# Mutating a nanobody against ornithine decarboxylase antizyme

The target is ornithine decarboxylase antizyme from Pristionchus pacificus.

Target sequence: MSSSIVLSNNNSNSNSMSMIGQSPPCCSDVPNTPASEEMTRMVKNVVASWEWVPLGKDKVGIIIPADQDHRQVHKSRFVDLLEFCDETMKVKEVIAVFGRADLTVAAGFPRTLRYVGFRVVAPENFPPTLDATTHFAMTYVV

Starting nanobody, numbered sequentially: DVQLVESGGGLVQPGGSLRLSCAASESIDSKTILAWYRQGPGEQRELVAVISSGGLTIYADSVKGRFTISRDNAKNMVYLLMSNLRPEDTAVYYCNRLNSEPWGQGTQVTVSS

Structure prediction before any mutation:
Amino acid sequence: MSSSIVLSNNNSNSNSMSMIGQSPPCCSDVPNTPASEEMTRMVKNVVASWEWVPLGKDKVGIIIPADQDHRQVHKSRFVDLLEFCDETMKVKEVIAVFGRADLTVAAGFPRTLRYVGFRVVAPENFPPTLDATTHFAMTYVV
Amino acid sequence: DVQLVESGGGLVQPGGSLRLSCAASESIDSKTILAWYRQGPGEQRELVAVISSGGLTIYADSVKGRFTISRDNAKNMVYLLMSNLRPEDTAVYYCNRLNSEPWGQGTQVTVSS
């Protein structure tokens, strides 16, 4: 579970992941929780090209494309996404993830994120799943 | 419509290495984000590694420093180099577009002394 949505397991994925699934599916199907399916829908409702990843037990990342224009972001839907993360996914942090090379292309968008309430993640505070030498990250604590 | 077929799995001793390959049936859009997942016995499928069009990589905490994802767009290939393998890395490994269906058959990796 956890990405662990659920409730009690020895997850092998850094022990930050979940434990409950009782009937492992055949290779052609993935059992998705309703929450993770809704998360995907909510993310794409903000910007269709965005994707999300788990970054630990209580953190999720949003992967921001290199050419993100801040005017293409549906801000009320972004607020709805952040509320969903807090209330349903029970995450503590939502992390916007950029490649450092991508920042040249998306120069204005980090400023927009600051106005929403995101703060730059200092390299020493990066989640273990991210490499501060190649990534830039901003976090929203829900 | 792009099919992704995994290969390169096998039996390996703890501390060993394997390289998994994922062949796409046709050219993959350069903006597509590709990922490796794995599912261990009795477990949920979990994300292992992600690679974006710009080469940005993200790894699960359990594999960071040991696994390397890469892509070769000219050959329509995605790779997962696994080193310093541990018994808990035993799983069926799947390649896919991030957050997408359907799944291929996967490739079995077994780490056993």

All structures and binding outcomes here are computed predictions, not measurements.

## Step 1: L56F and Y59N

What happens with an aromatic and an amide in the nanobody's CDR2 loop?

Result: Predicted binding is weaker, and the starting design remains the incumbent. Its L56 rests against target V97, F98 and H135, while Y59 forms a backbone-to-backbone hydrogen bond with target T129. The variant cannot be placed reliably, so the fate of these contacts is unknown.

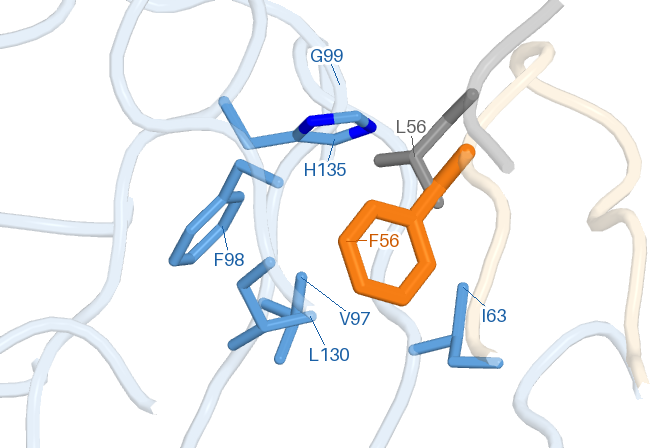
L56F near target V97, F98 and H135, with the old side chain gray, the new one orange and target residues blue. These views use one predicted model apiece and draw its polar contacts as dashes; the description keeps to bonds found in a majority of the models.

## Step 2: T57L, I58F and N99W

How do larger side chains fare across CDR2 and CDR3?

Result: The variant underperforms in silico and is dropped. In the incumbent, T57 hydrogen-bonds through its backbone to target H135, I58 nestles against target I63 and L130, and N99 hydrogen-bonds to target E51 and the W52 backbone. Added bulk might disturb any of these, but the new binding geometry is uncertain.

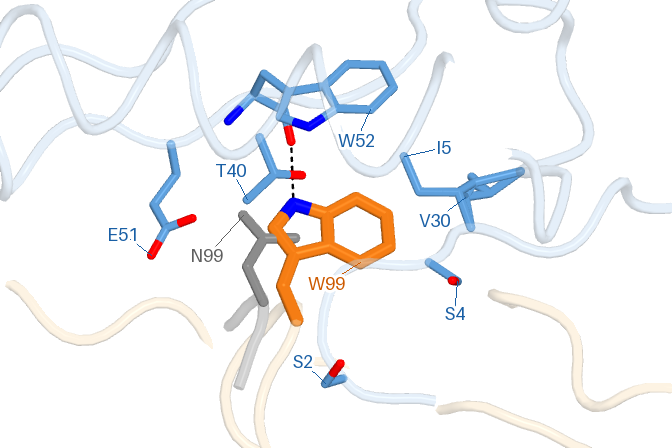
N99W with target T40, E51 and W52.

## Step 3: T57W, Y59W and L98A

What about enlarging two CDR2 residues while trimming one in CDR3?

Result: This is a far poorer predicted binder, and the incumbent stays. Binder L98 lies against target E51 and V53, a reach alanine probably lacks. The tryptophans also replace both residues bonded to target H135 and T129. With no dependable model, the causes cannot be separated.

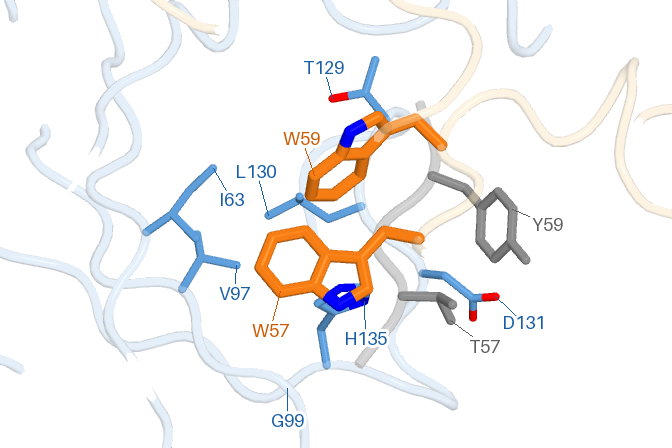
T57W and Y59W around target T129, L130 and H135.

## Step 4: L56T and Y59T

Does threonine suit these two CDR2 positions?

Result: The pair is predicted to impair binding severely and is discarded. Threonine offers less hydrophobic surface than binder L56 presents to target V97 and F98, and its branching could alter the backbone beside target T129. No clear binding mode emerges to test either idea.

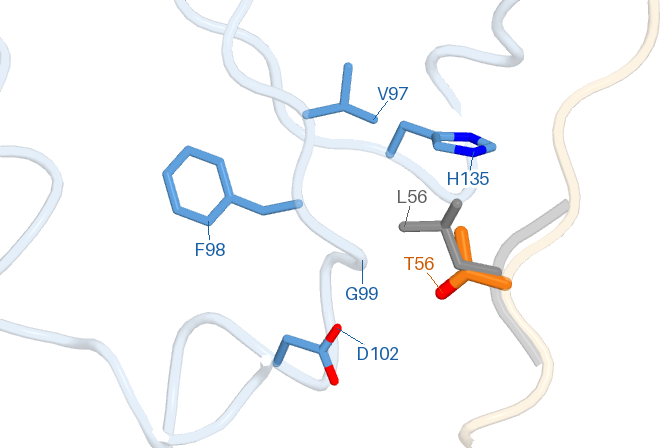
L56T, overlaid on the earlier pose, near target V97, F98 and H135.

## Step 5: L56F, Y59F and L98M

What if the substitutions are conservative?

Result: Predicted binding is much weaker, so the incumbent holds. The binder residues facing target F98, T129 and V53 stay hydrophobic or aromatic, yet the complex no longer models convincingly. Similar chemistry evidently does not guarantee a similar fit.

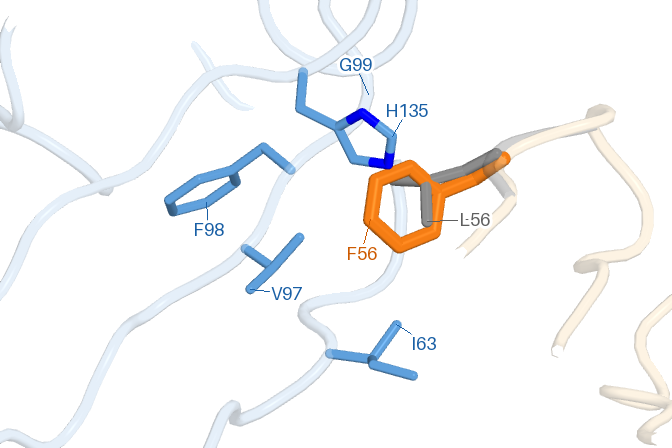
L56F, superimposed on the earlier pose, beside target V97, F98 and H135.

## Step 6: L56N, T57Y and N99Y

How does the nanobody take an asparagine and two tyrosines?

Result: It underperforms badly in silico, and none is kept. Binder position 56 turns polar beside target V97 and F98, while a large ring replaces the amide bonded to target E51 and W52. The pose is too uncertain to identify a culprit.

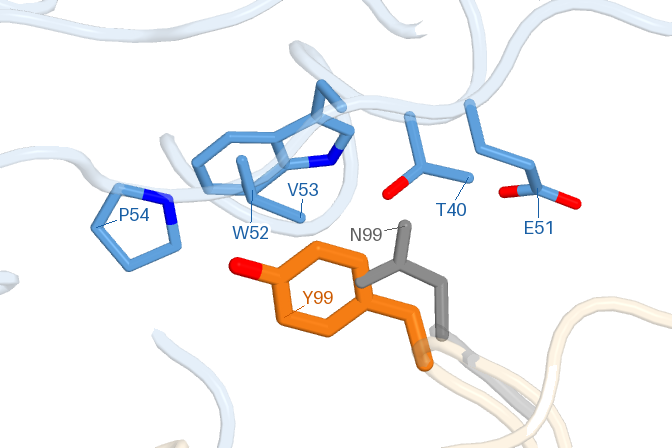
N99Y, laid onto the earlier pose, with target T40, E51 and W52.

## Step 7: G55S

What does one serine do in CDR2?

Result: Predicted binding is much stronger, and G55S becomes the incumbent. Neither residue touches the target consistently, so contacts do not explain the gain. Serine permits fewer backbone conformations than glycine and may help steady the loop.

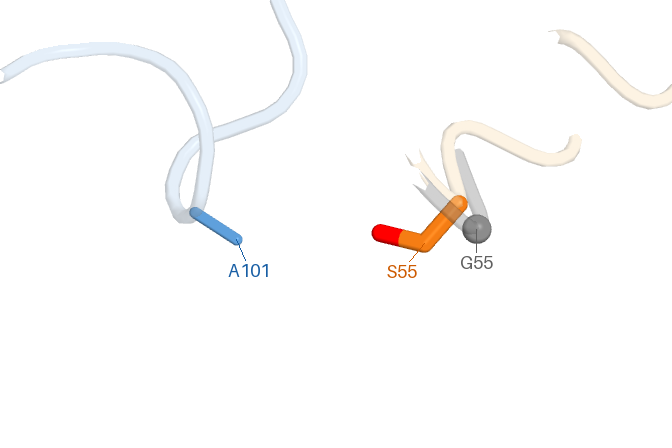
G55S near target A101.

## Step 8: L98Y and E101Y

Is CDR3 a place for two tyrosines?

Result: Together they are predicted to be highly damaging and are rejected. Binder E101 hydrogen-bonds to target N32 but sits near the like-charged target E37. Tyrosine removes that charge, while the other ring replaces binder L98 against target E51 and V53. Any electrostatic relief may be outweighed by poor fit, though no trustworthy pose results.

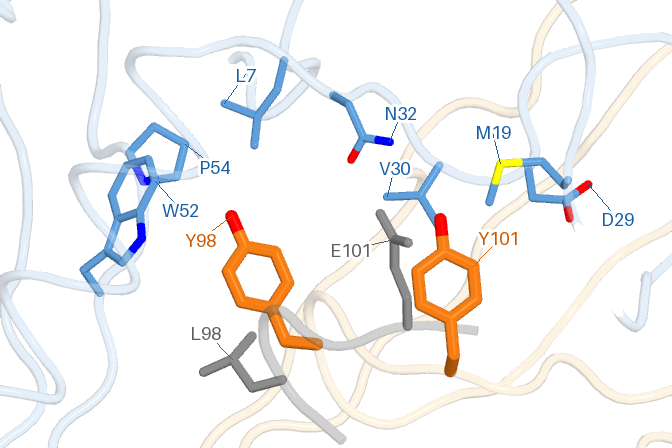
E101Y and L98Y among target V30, N32, W52 and P54.

## Step 9: T57H and Y59V

What follows from histidine and valine in CDR2?

Result: The variant is a much poorer predicted binder, leaving the incumbent in place. Binder H57 preserves the backbone hydrogen bond to target H135, and V59 only grazes target T129, as Y59 does in this incumbent. These contacts leave the loss unexplained.

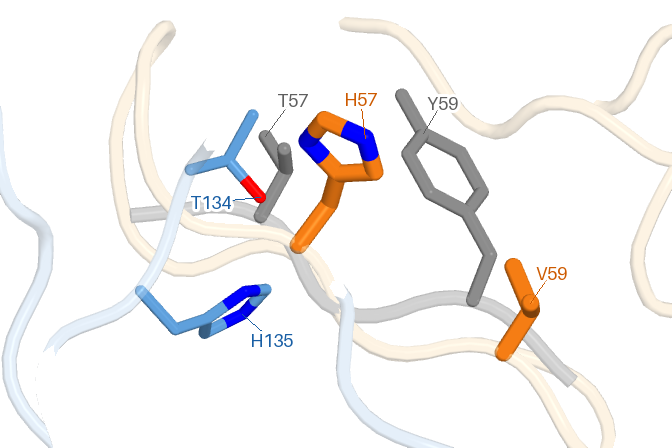
T57H and Y59V with target T134 and H135.

## Step 10: G54L, S55N and Y59F

How does CDR2 respond to two larger residues and one less hydroxyl?

Result: Predicted binding is far weaker, and the mutations are set aside. Binder G54 and S55 have no lasting target contacts to lose, and Y59 just brushes target T129. The loop may need small residues at its turn, but the variant's placement is unresolved.

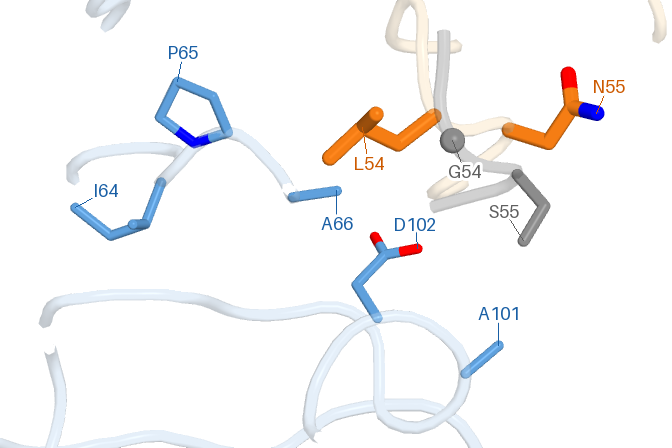
G54L and S55N, overlaid on the earlier pose, near target A66, A101 and D102.

## Step 11: G54N, S55K and T57I

What about an amide, a positive charge and an isoleucine in CDR2?

Result: The combination is predicted to impair binding and is not retained. Binder K55 gains a salt bridge to target D102, I57 keeps the backbone bond to target H135, and N54 stays clear of the target. Elsewhere, binder W103 loses contact with target N32. A new salt bridge need not mean a better design.

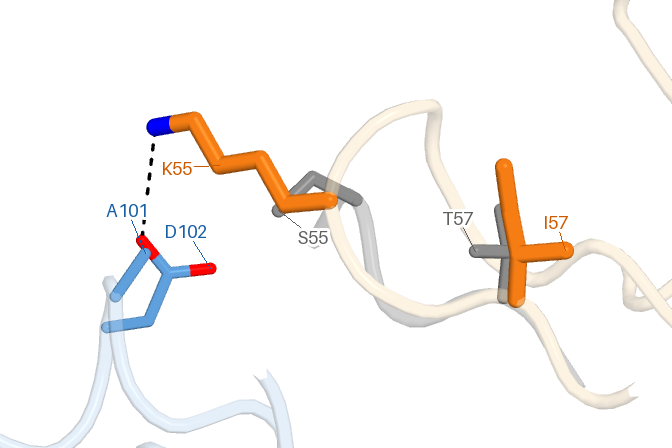
T57I and S55K with target A101 and D102.

## Step 12: L98F, N99G and S100W

What happens when three consecutive CDR3 residues change?

Result: The variant underperforms by a wide margin in silico, so the incumbent stands. Glycine removes binder N99's side chain from target E51 and W52. Rings replace L98, against target V53, and S100, which skims target N32. Lost hydrogen bonding and crowding are both plausible, but the model gives no firm arrangement.

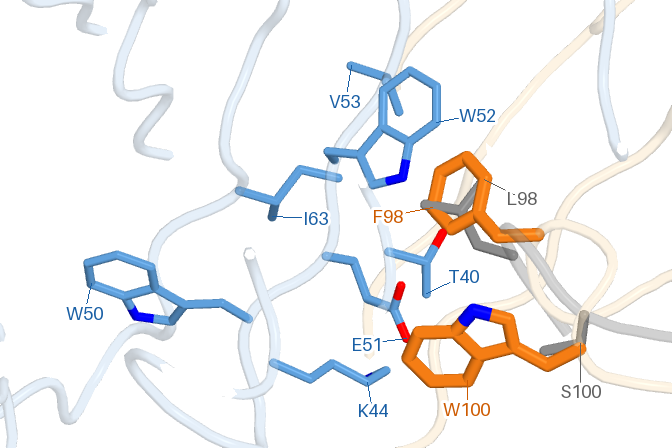
L98F and S100W, superimposed on the earlier pose, around target E51, W52 and V53.

## Step 13: I33G, S52K and E101G

What comes of one mutation in each CDR?

Result: The trio is predicted to improve binding and joins G55S in the new incumbent. Binder I33 lay against target E51 and I63, whereas G33 hydrogen-bonds to E51 through its backbone. Binder S52 had no stable contact, but K52 forms a salt bridge with target E51, bonds to the target S49 backbone and leans on target I63. G101 gives up the bond to target N32 along with the nearness of like charges at target E37.

The pose shifts. Binder L56 meets target I63, and N99 gains target T40 but loses its bond to E51. Binder R45 and W103 leave target P31 and N32, respectively. Better charge matching is a reasonable explanation, although no mutation is isolated.

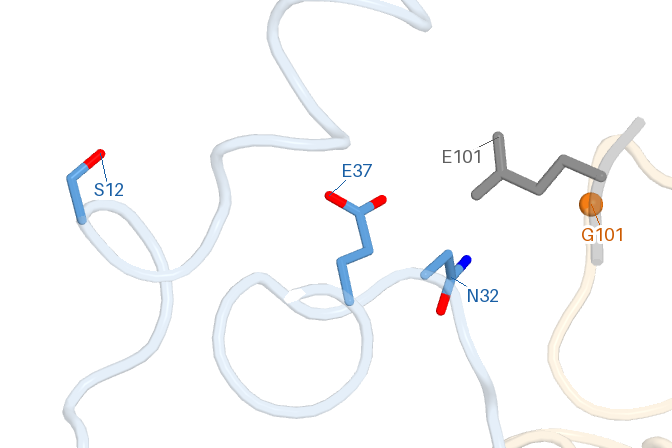
E101G near target N32 and E37.

## Step 14: I28L, T32E and L56N

How do two CDR1 mutations combine with asparagine in CDR2?

Result: They are predicted to be tolerated, with no clear gain, and the incumbent stays. Binder position 28 remains off the interface, and 32 still only grazes target E51. Where L56 pressed against target I63 and H135, N56 lightly touches G99, T134 and H135.

In the shifted pose, binder I58 trades target I63 for T129, while T57 and K64 lose hydrogen bonds to target H135 and L130. Leucine at 56 appears dispensable in this background.

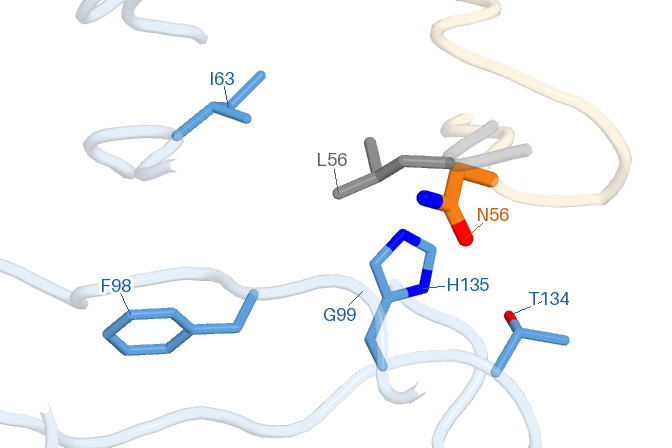
L56N with target I63, G99, T134 and H135.

## Step 15: N99E

What does a single acidic substitution do in CDR3?

Result: Predicted binding is far weaker, and asparagine stays. Binder N99 fits against target T40 and W52 and hydrogen-bonds to the W52 backbone. Glutamate is longer, cannot donate a side-chain hydrogen bond and brings negative charge near target E51. Its pose is uncertain, but a need for a compact, neutral donor would also fit the earlier tryptophan, tyrosine and glycine variants.

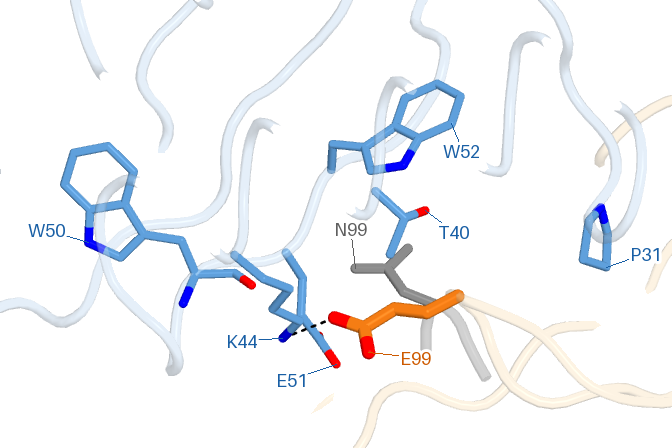
N99E beside target T40, E51 and W52.

## Step 16: G33S and L56Q

How do polar side chains fare at these CDR1 and CDR2 positions?

Result: The pair outperforms in silico and is carried into the new incumbent. Binder S33 keeps the backbone hydrogen bond to target E51 and adds another, a natural role for a hydroxyl beside a carboxylate. Q56 rests on target G99, leaving leucine's partners I63 and H135.

As the pose moves, binder S55 settles against target T134 with a backbone hydrogen bond, and Q44 reaches target V30. Binder T57, I58 and K64 lose their links to target H135, I63 and L130, respectively. Either mutation, or both, could drive the gain.

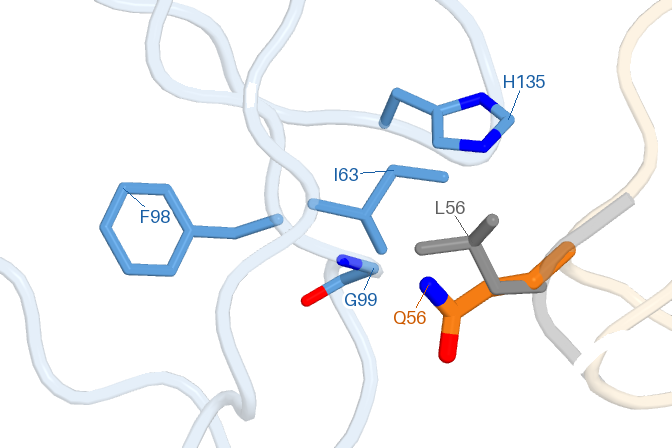
L56Q with target I63, F98, G99 and H135.

## Step 17: T57V

Does it matter if a CDR2 hydroxyl becomes a methyl?

Result: Predicted binding is essentially unchanged, and the incumbent is kept. The pose shifts, but both similarly shaped residues make only glancing contact with target H135, suggesting that the hydroxyl contributes little here.

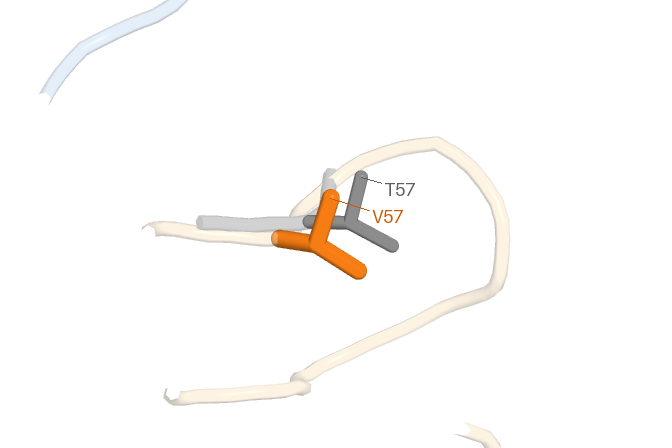
T57V, with no target residue close enough to show.

## The final design

The best design comes from step 16 and carries I33S, S52K, G55S, L56Q and E101G. It is a far better predicted binder than the start, with a confidently modelled interface.

Final sequence: DVQLVESGGGLVQPGGSLRLSCAASESIDSKTSLAWYRQGPGEQRELVAVIKSGSQTIYADSVKGRFTISRDNAKNMVYLLMSNLRPEDTAVYYCNRLNSGPWGQGTQVTVSS

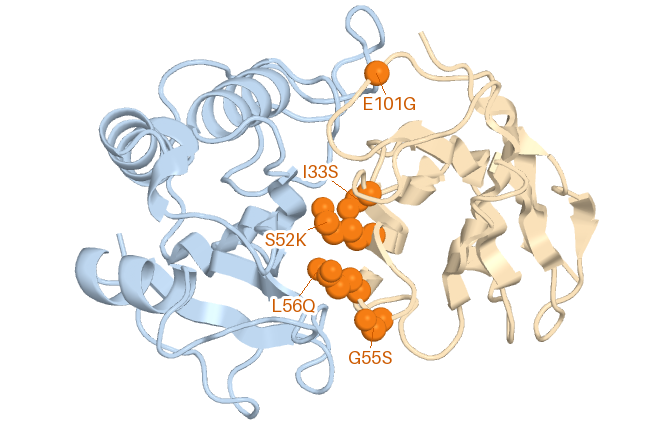
The final complex, with the target pale blue, the binder pale orange and side chains that differ from the start as orange spheres.

## What this target wants from a binder

Along the target's E51–P54 strand, the predictions favor polar partners beside hydrophobic packing. Binder S33 and K52 give target E51 hydrogen bonds and a positive charge, while N99 supplies a small neutral amide for the W52 backbone. Binder L47, I58 and L98 cover target V53 with aliphatic side chains.

Around target P128–T134, they favor backbone hydrogen bonding, involving binder S55, Y59 and K64. Serine at 55 is the only gain traced to a single mutation, and neighboring position 56 accepts glutamine against target G99. The framework contributes too: binder Y37, R45 and W103 lie against target P31, and Q44 against target I20 and V30.

The predictions argue most directly against glutamate at binder position 99, and suggest caution with negative charge at 101, near target E37. Replacing binder G54, Y59 or L98, or putting aromatic rings at 56 through 58 or at 99, always accompanies weaker predicted binding, though these changes appear only in combinations.